A tryptophan lies on a helix of L-rhamnose mutarotase from Microbacteriaceae, among aromatic and aliphatic neighbours that meet the long heavy-chain CDR-H3 loop of an antibody Fv. Every structure and every effect on binding described here is a computational prediction, not a measurement.

Target: MGTGGQRVCFQVRVRPELLDEYRRAHEAVWPAMLREIEASGRRNYTLFLAEDGLLIGYYEADSPEASARYLAESAVAAEWEAAMGRFFLSVDGRADQDAPHLNEVFNLADQLATSSPTTAEHSAHIVGISAT

Starting Fv, numbered sequentially along each chain: VH: EVQLVESGGGLVQPGGSLRLSCAASGFSISNYKMHWVRQAPGKGLEWVASIYLYEGSISYADSVKGRFTISADTSKNTAYLQMNSLRAEDTAVYYCARASRSYSFFFVFFGSRLDYWGQGTLVTVSS VL: DIQMTQSPSSLSASVGDRVTITCRASQSVGRMLAWYQQKPGKAPKLLIYSAANLYSGVPSRFSGSRSGTDFTLTISSLQPEDFATYYCQQLFDDPYTFGQGTKVEIK

Computed backbone of the complex, before any changes:
Amino acid sequence: MGTGGQRVCFQVRVRPELLDEYRRAHEAVWPAMLREIEASGRRNYTLFLAEDGLLIGYYEADSPEASARYLAESAVAAEWEAAMGRFFLSVDGRADQDAPHLNEVFNLADQLATSSPTTAEHSAHIVGISAT
Amino acid sequence: EVQLVESGGGLVQPGGSLRLSCAASGFSISNYKMHWVRQAPGKGLEWVASIYLYEGSISYADSVKGRFTISADTSKNTAYLQMNSLRAEDTAVYYCARASRSYSFFFVFFGSRLDYWGQGTLVTVSS
Amino acid sequence: DIQMTQSPSSLSASVGDRVTITCRASQSVGRMLAWYQQKPGKAPKLLIYSAANLYSGVPSRFSGSRSGTDFTLTISSLQPEDFATYYCQQLFDDPYTFGQGTKVEIK
Repeated sequence: MGTGGQRVCFQVRVRPELLDEYRRAHEAVWPAMLREIEASGRRNYTLFLAEDGLLIGYYEADSPEASARYLAESAVAAEWEAAMGRFFLSVDGRADQDAPHLNEVFNLADQLATSSPTTAEHSAHIVGISAT
Repeated sequence: EVQLVESGGGLVQPGGSLRLSCAASGFSISNYKMHWVRQAPGKGLEWVASIYLYEGSISYADSVKGRFTISADTSKNTAYLQMNSLRAEDTAVYYCARASRSYSFFFVFFGSRLDYWGQGTLVTVSS
Repeated sequence: DIQMTQSPSSLSASVGDRVTITCRASQSVGRMLAWYQQKPGKAPKLLIYSAANLYSGVPSRFSGSRSGTDFTLTISSLQPEDFATYYCQQLFDDPYTFGQGTKVEIK
């Protein structure tokens, strides 16, 4: 089993004309901001950026809602958010984006934990995956 | 296109029960916190309950705890509010709303906001 | 429970006036505060989220600000279509409470 808690995955769009600047801004994130992310309980916090500006974020937390509440009170996080907000304006100039969590469809550790002889016998087939 | 359509309101006697439905389209309810908010005639907005299937969390206002049950059926993309032991003070228009999340880039601040609302369904509790 | 105290409960103003509505949280809610507009017989509409972020499609005459637990909605130049009741809501912790509302009437 991993560290416990919940795995969170989300997506958002970075303004395409600012991709290089966005990458540079993350080469050395403020040390105080790094400490706030850690203090909020987010682990393995990783951002992936596609060439078209699609950003995929991933992290693990015991409570994603408690982490969000911590960051909502953080002065350091507020300053960082103000500095970075311009990267996420939509192409038509709107200031916000919808960012639902993405559904998890597979985790190796979870399936290994449920592969006990009893569980494996009753869990039925994994659709669309064949053993060779 | 995001839409929320409430149904199931009506006239009921005190002590009675009703089940409200919130049919969602244009998004999956499993990915968003869904809220019920009510407004008594001539009064302000009162938060009632929320459900967030992604985290498995449910919460209620104290005024309805033990009497109301929020639930969801992902196969029908519909949220429900089962209202039991209804009282006159439960008379209100009941709105369903979807919470969306706002961003800040690196840490992804999940500030909720109720950006999509249904048009409401009236519940009248009178003898 | 976090209480949201909104003031004033009502006000009258003329087209073109600057209107300010305040909302005070009984404890810290961080930036997790939203403002809504509601017209009679209609569902609420979101104006401002995260205390100061303008929602898509909302006119730029609307703005929000935060100082600690005090939050302000400002309409810089009131228009006839701004006749409505305005609500704040904290979304920091359940129960996700609303302010009692501010009715804005045109003089």

That tryptophan is target W80, and heavy-chain F105 and F106 both begin against it. Elsewhere, the target's acidic E65, E73, E81 and D98 meet polar or basic partners.

In the first round, the heavy-chain S57D form of the binder is predicted to grip the target less tightly. The CDR-H2 serine only grazes target E65, and the aspartate variant cannot be placed reliably. Repulsion between two carboxylates is a likely cause, and the serine stays.

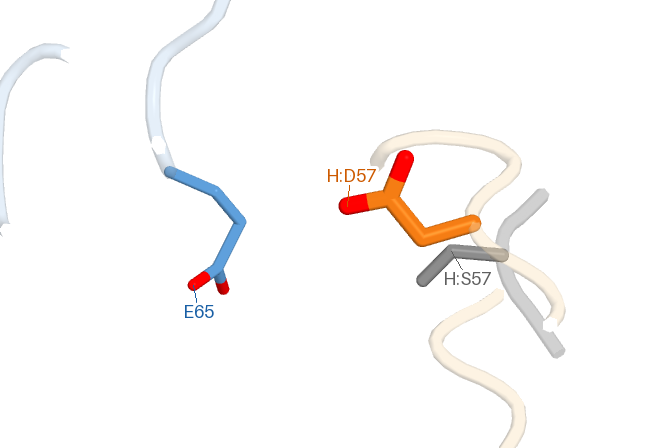
Heavy-chain S57D beside target E65, with the old side chain gray, the new one orange and target residues blue. In every panel, a dashed line is a polar contact in that particular model; the text goes by what most predictions agree on, which may be fewer bonds.

Following heavy-chain Y32G, predicted binding is weaker. This CDR-H1 tyrosine hydrogen-bonds to target D98 and rests against D98 and P100. Glycine offers neither hydroxyl nor ring, which may explain why no convincing complex emerges. The tyrosine is kept.

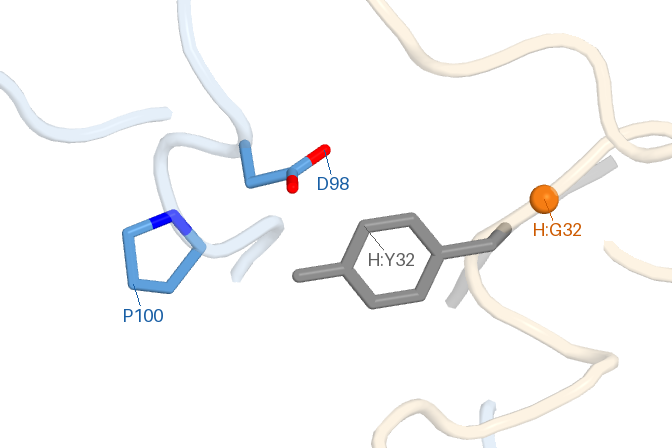
Heavy-chain Y32G with target D98 and P100.

With heavy-chain F106G, in CDR-H3, binding is expected to increase. The phenylalanine lies against target I37 and W80, whereas glycine makes a backbone hydrogen bond to target Y45. Light-chain Y55 gains a backbone bond to target R94, although heavy-chain Y32 and Y103 lose touch with target P100 and Q97, respectively. Removing a ring plausibly lets the loop settle differently, and this becomes the best design so far.

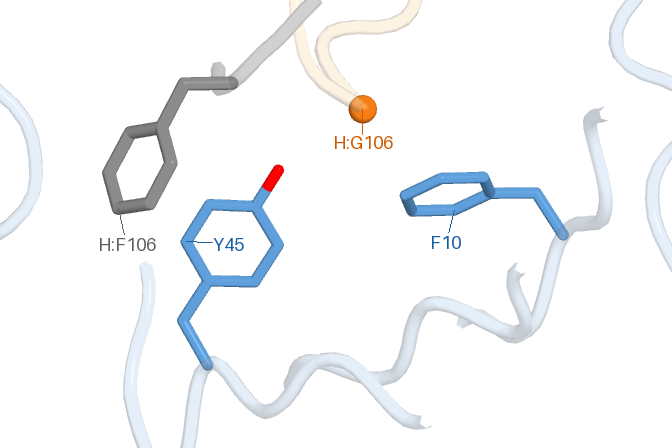
Heavy-chain F106G with target F10 and Y45, the old binder laid onto the new pose.

The next round, heavy-chain S104G, leaves the modelled interaction about as strong. The serine's hydrogen bond to target E81 disappears, while heavy-chain F107 gains a backbone bond to target Y45 and other loop contacts shift. Gains and losses may cancel, and the substitution is not adopted.

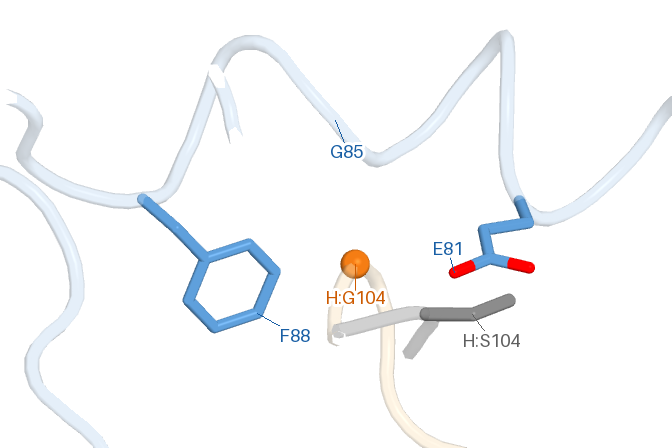
Heavy-chain S104G with target E81, G85 and F88.

Predicted binding with heavy-chain R113A worsens. In the best design so far, this CDR-H3 arginine hydrogen-bonds to the backbone of target D96. Alanine cannot supply that bond or a positive charge near the acidic loop, and its complex is poorly defined. Arginine remains.

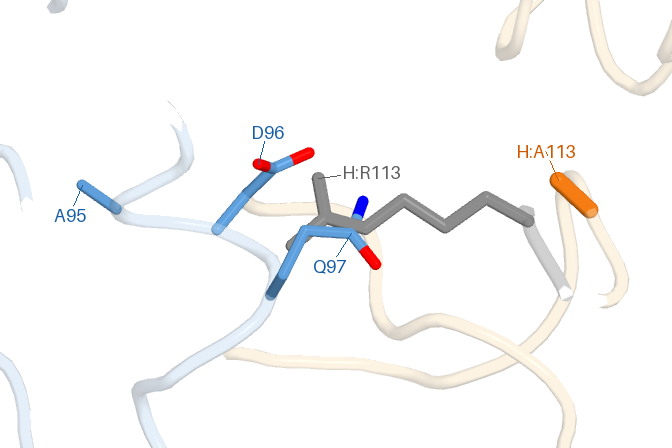
Heavy-chain R113A with target A95, D96 and Q97.

The heavy-chain S104G/V108G form is predicted to grip about as tightly as the best design so far. Position 104 again gives up its bond to target E81, and position 108 exchanges side-chain contact with target F10 for a backbone bond to target Y45. Main-chain bonding may offset the lost packing, but the pair is not carried forward.

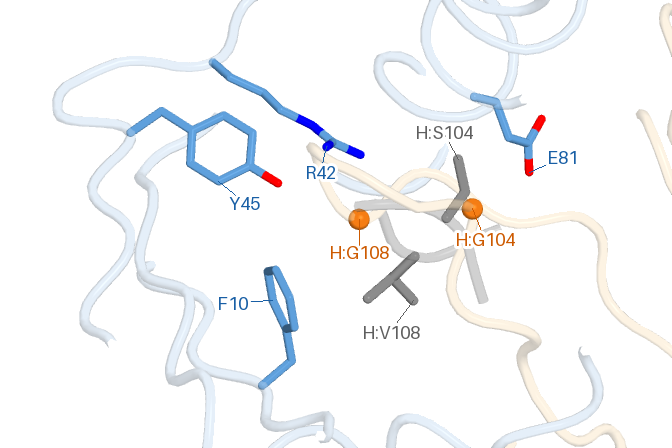
Heavy-chain S104G/V108G with target F10, R42, Y45 and E81, the old binder laid onto the new pose.

After heavy-chain Y103F, computed binding is essentially unchanged. Both rings sit against target V12 and F88, and phenylalanine also reaches target F10. The hydroxyl appears dispensable in these nonpolar surroundings, but removing it brings no clear gain, so tyrosine stays.

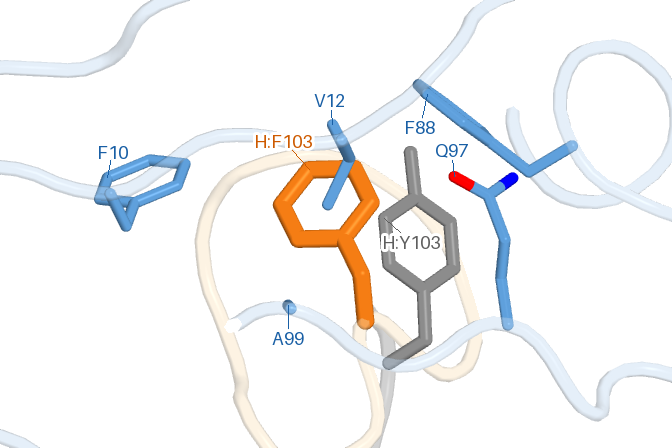
Heavy-chain Y103F with target F10, V12, F88, Q97 and A99.

With light-chain S56H, binding is expected to stay level. The CDR-L2 serine has a backbone hydrogen bond with target D96, while histidine simply leans on that residue. Light-chain Y55 loses its bond to target R94, and heavy-chain Y54 gains one to the backbone of target R7. The exchange looks even, and serine is retained.

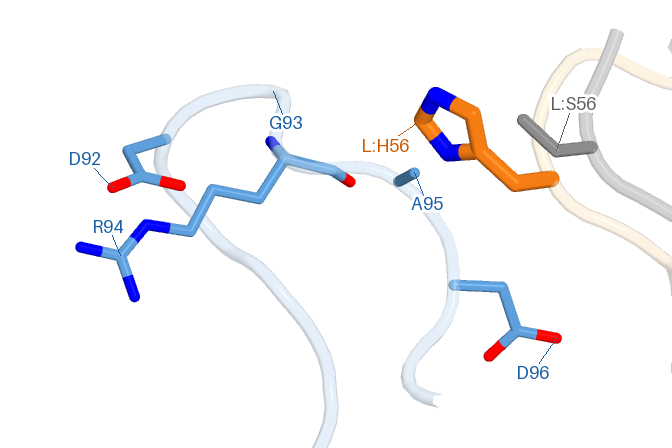
Light-chain S56H with target D92, G93, R94, A95 and D96.

Light-chain S28Y greatly weakens the predicted interaction. The CDR-L1 serine hydrogen-bonds to target E73, and the tyrosine variant finds no dependable binding arrangement. Tyrosine also has a hydroxyl, but probably holds it too far out to serve the same purpose. The substitution is dropped.

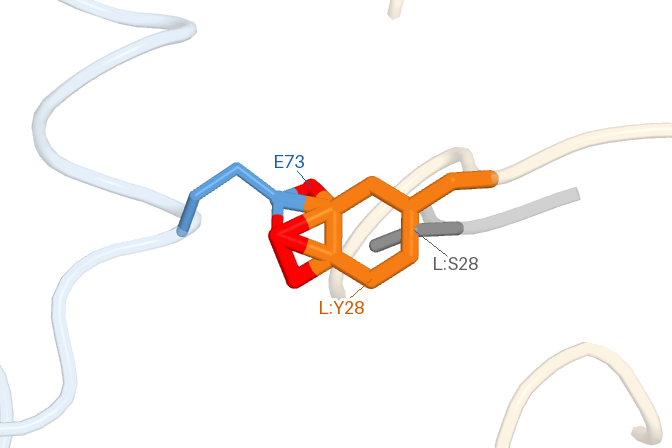
Light-chain S28Y with target E73.

Modelled binding with heavy-chain N31M holds. The CDR-H1 asparagine only brushes target H101 and N103 at this stage, and methionine settles against N103. Heavy-chain Y32 regains target P100 while heavy-chain V108 loses target F10. With no net benefit, asparagine stays.

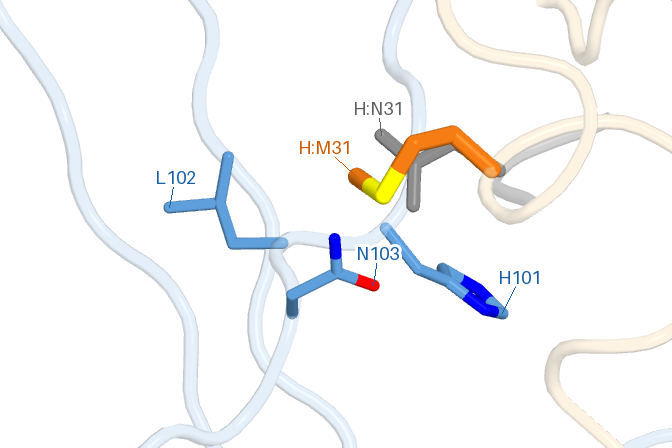
Heavy-chain N31M with target H101, L102 and N103.

The heavy-chain S102D/F110M form is predicted to hold the target less tightly. In CDR-H3, S102 has no steady partner, while F110 lies against target E65 and H101. The variant's placement is uncertain. Either added negative charge near an acidic surface or the missing ring could be responsible, and neither substitution is kept.

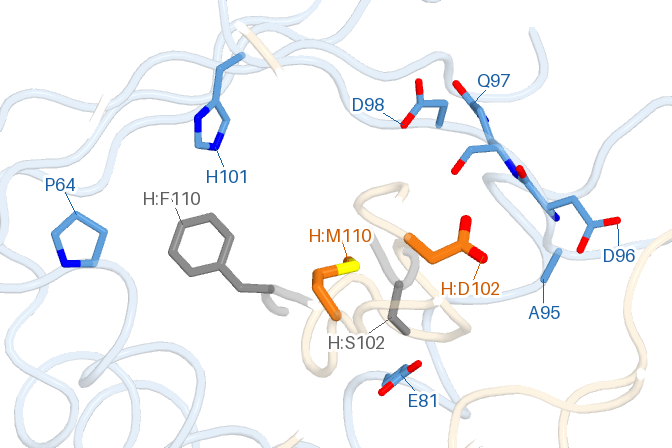
Heavy-chain S102D/F110M with target P64, E81, A95, D96, Q97, D98 and H101, the variant laid onto the earlier design's pose.

Following heavy-chain G106M, the binder is computed to bind more weakly. Methionine keeps the backbone bond to target Y45 and adds contact with target H26, L47 and W80. However, heavy-chain V108 leaves target F10, and heavy-chain R113 loses its bond to target D96. Filling this space seems to cost more elsewhere than it gains locally, so glycine stays.

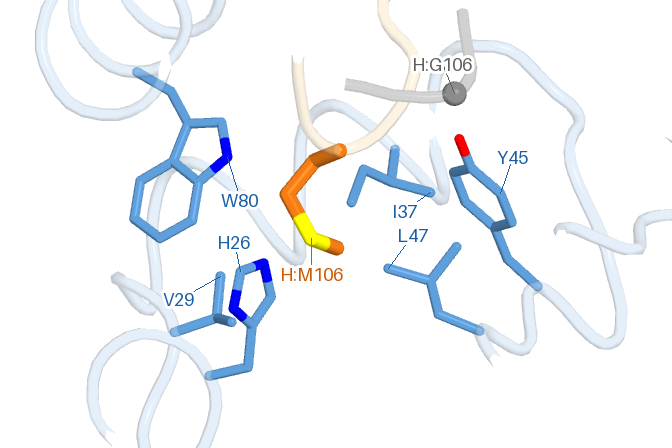
Heavy-chain G106M with target H26, V29, I37, Y45, L47 and W80, the old binder laid onto the new pose.

With heavy-chain G106W, binding is expected to decrease. In place of the glycine arrangement, with its bond to target Y45, no trustworthy complex forms. Phenylalanine, methionine and tryptophan all fare worse than glycine, suggesting that this position needs room or backbone freedom. Glycine is retained.

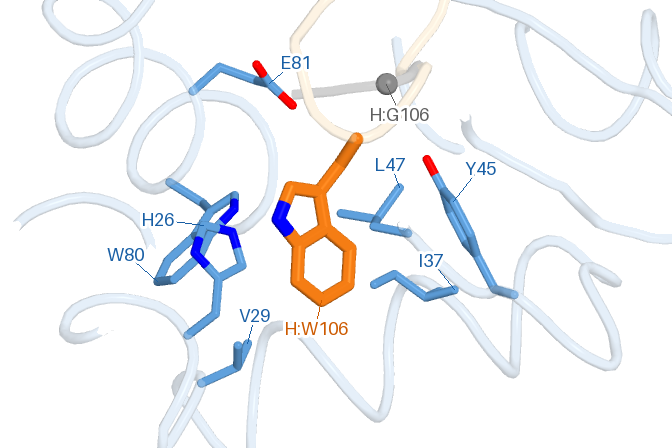
Heavy-chain G106W with target H26, V29, I37, Y45, L47, W80 and E81.

Light-chain S28H sharply weakens the modelled interaction. Serine's bond to target E73 is again at stake, and the variant has no well-defined position on the target. Histidine, like tyrosine, can donate a hydrogen bond, so size and geometry are the likelier problems. Serine stays.

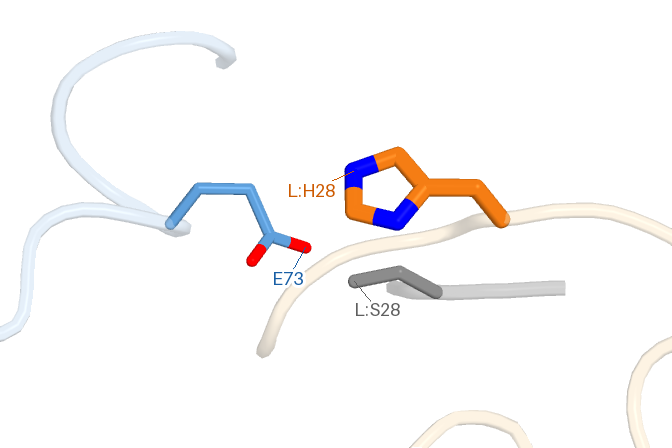
Light-chain S28H with target E73.

Predicted binding with heavy-chain F105S improves. The phenylalanine contacts target H26, L47, W80 and M84, with a backbone bond to Y45. Serine instead makes a backbone bond with target Y22 and lies against E81 and M84. Heavy-chain F107 picks up a backbone bond to target Y45, and heavy-chain V108 moves from target F10 to E81. A less crowded loop tip may seat more easily, and this becomes the best design so far.

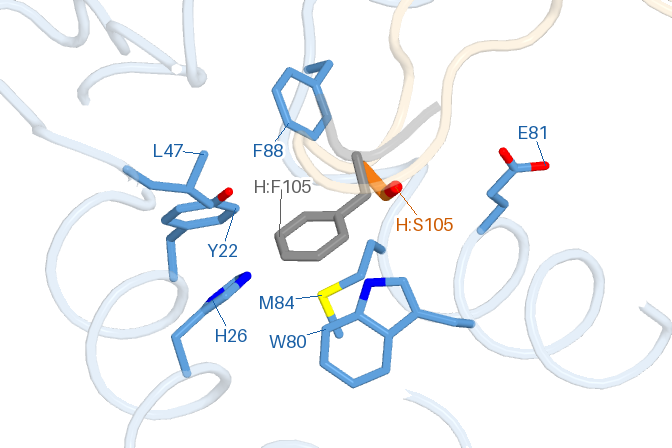
Heavy-chain F105S with target Y22, H26, L47, W80, E81, M84 and F88.

The form combining heavy-chain E55L with light-chain Y49F is predicted to grip more tightly. The CDR-H2 glutamate sits close to the like charge of target E65. Leucine keeps contact with target P64 and E65 without that charge and makes a backbone bond with target Q6. Heavy-chain S57 now hydrogen-bonds to target E65, while heavy-chain G106 loses its bond to target Y45. At light-chain framework position 49, either ring rests on target D96. Relief of repulsion is a plausible explanation, but neither substitution is tested alone. Both are carried forward.

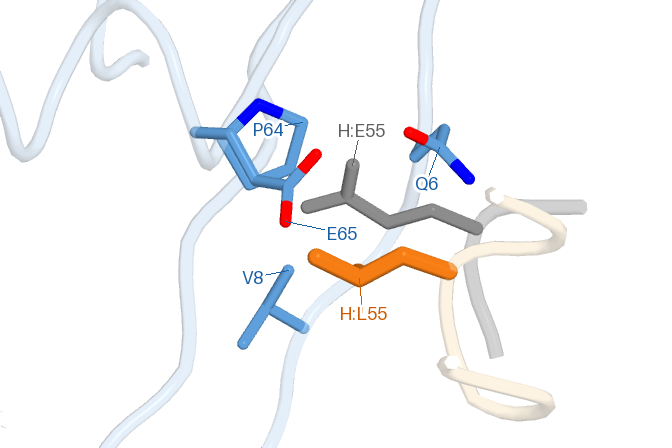
Heavy-chain E55L with target Q6, V8, P64 and E65.

The best design overall combines heavy-chain E55L/F105S/F106G with light-chain Y49F. It is predicted to bind far better than the starting Fv, with moderate confidence in the modelled interface.

Final Fv: VH: EVQLVESGGGLVQPGGSLRLSCAASGFSISNYKMHWVRQAPGKGLEWVASIYLYLGSISYADSVKGRFTISADTSKNTAYLQMNSLRAEDTAVYYCARASRSYSSGFVFFGSRLDYWGQGTLVTVSS VL: DIQMTQSPSSLSASVGDRVTITCRASQSVGRMLAWYQQKPGKAPKLLIFSAANLYSGVPSRFSGSRSGTDFTLTISSLQPEDFATYYCQQLFDDPYTFGQGTKVEIK

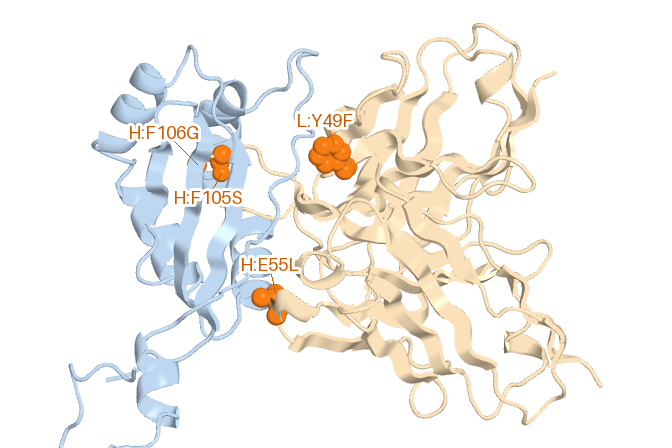
The whole final complex, with the target pale blue, the binder pale orange and side chains that differ from the start shown as orange spheres.

The predictions favor a CDR-H3 tip with small residues at heavy-chain 105 and 106, flanked by aromatic ones. In the final model, heavy-chain F107 occupies the hydrophobic site formed by target H26, V29, I37, Y45, L47 and W80. Heavy-chain 103, where tyrosine and phenylalanine fare alike, covers target F10, V12 and F88.

Around this core, the predictions favor keeping the polar partners of the target's acidic regions: heavy-chain Y32 at D98, heavy-chain R113 at the D96 backbone, and a small light-chain S28 at E73. Salt bridges also persist from heavy-chain K33 and R98 to target E65 and D98, and from light-chain R31 and D93 to target E81 and R69, though no round tests them. Heavy-chain 31 and 104 and light-chain 56 tolerate the substitutions tried. What the predictions discourage is bulk at heavy-chain 106, rings at light-chain 28, and negative charge facing target E65.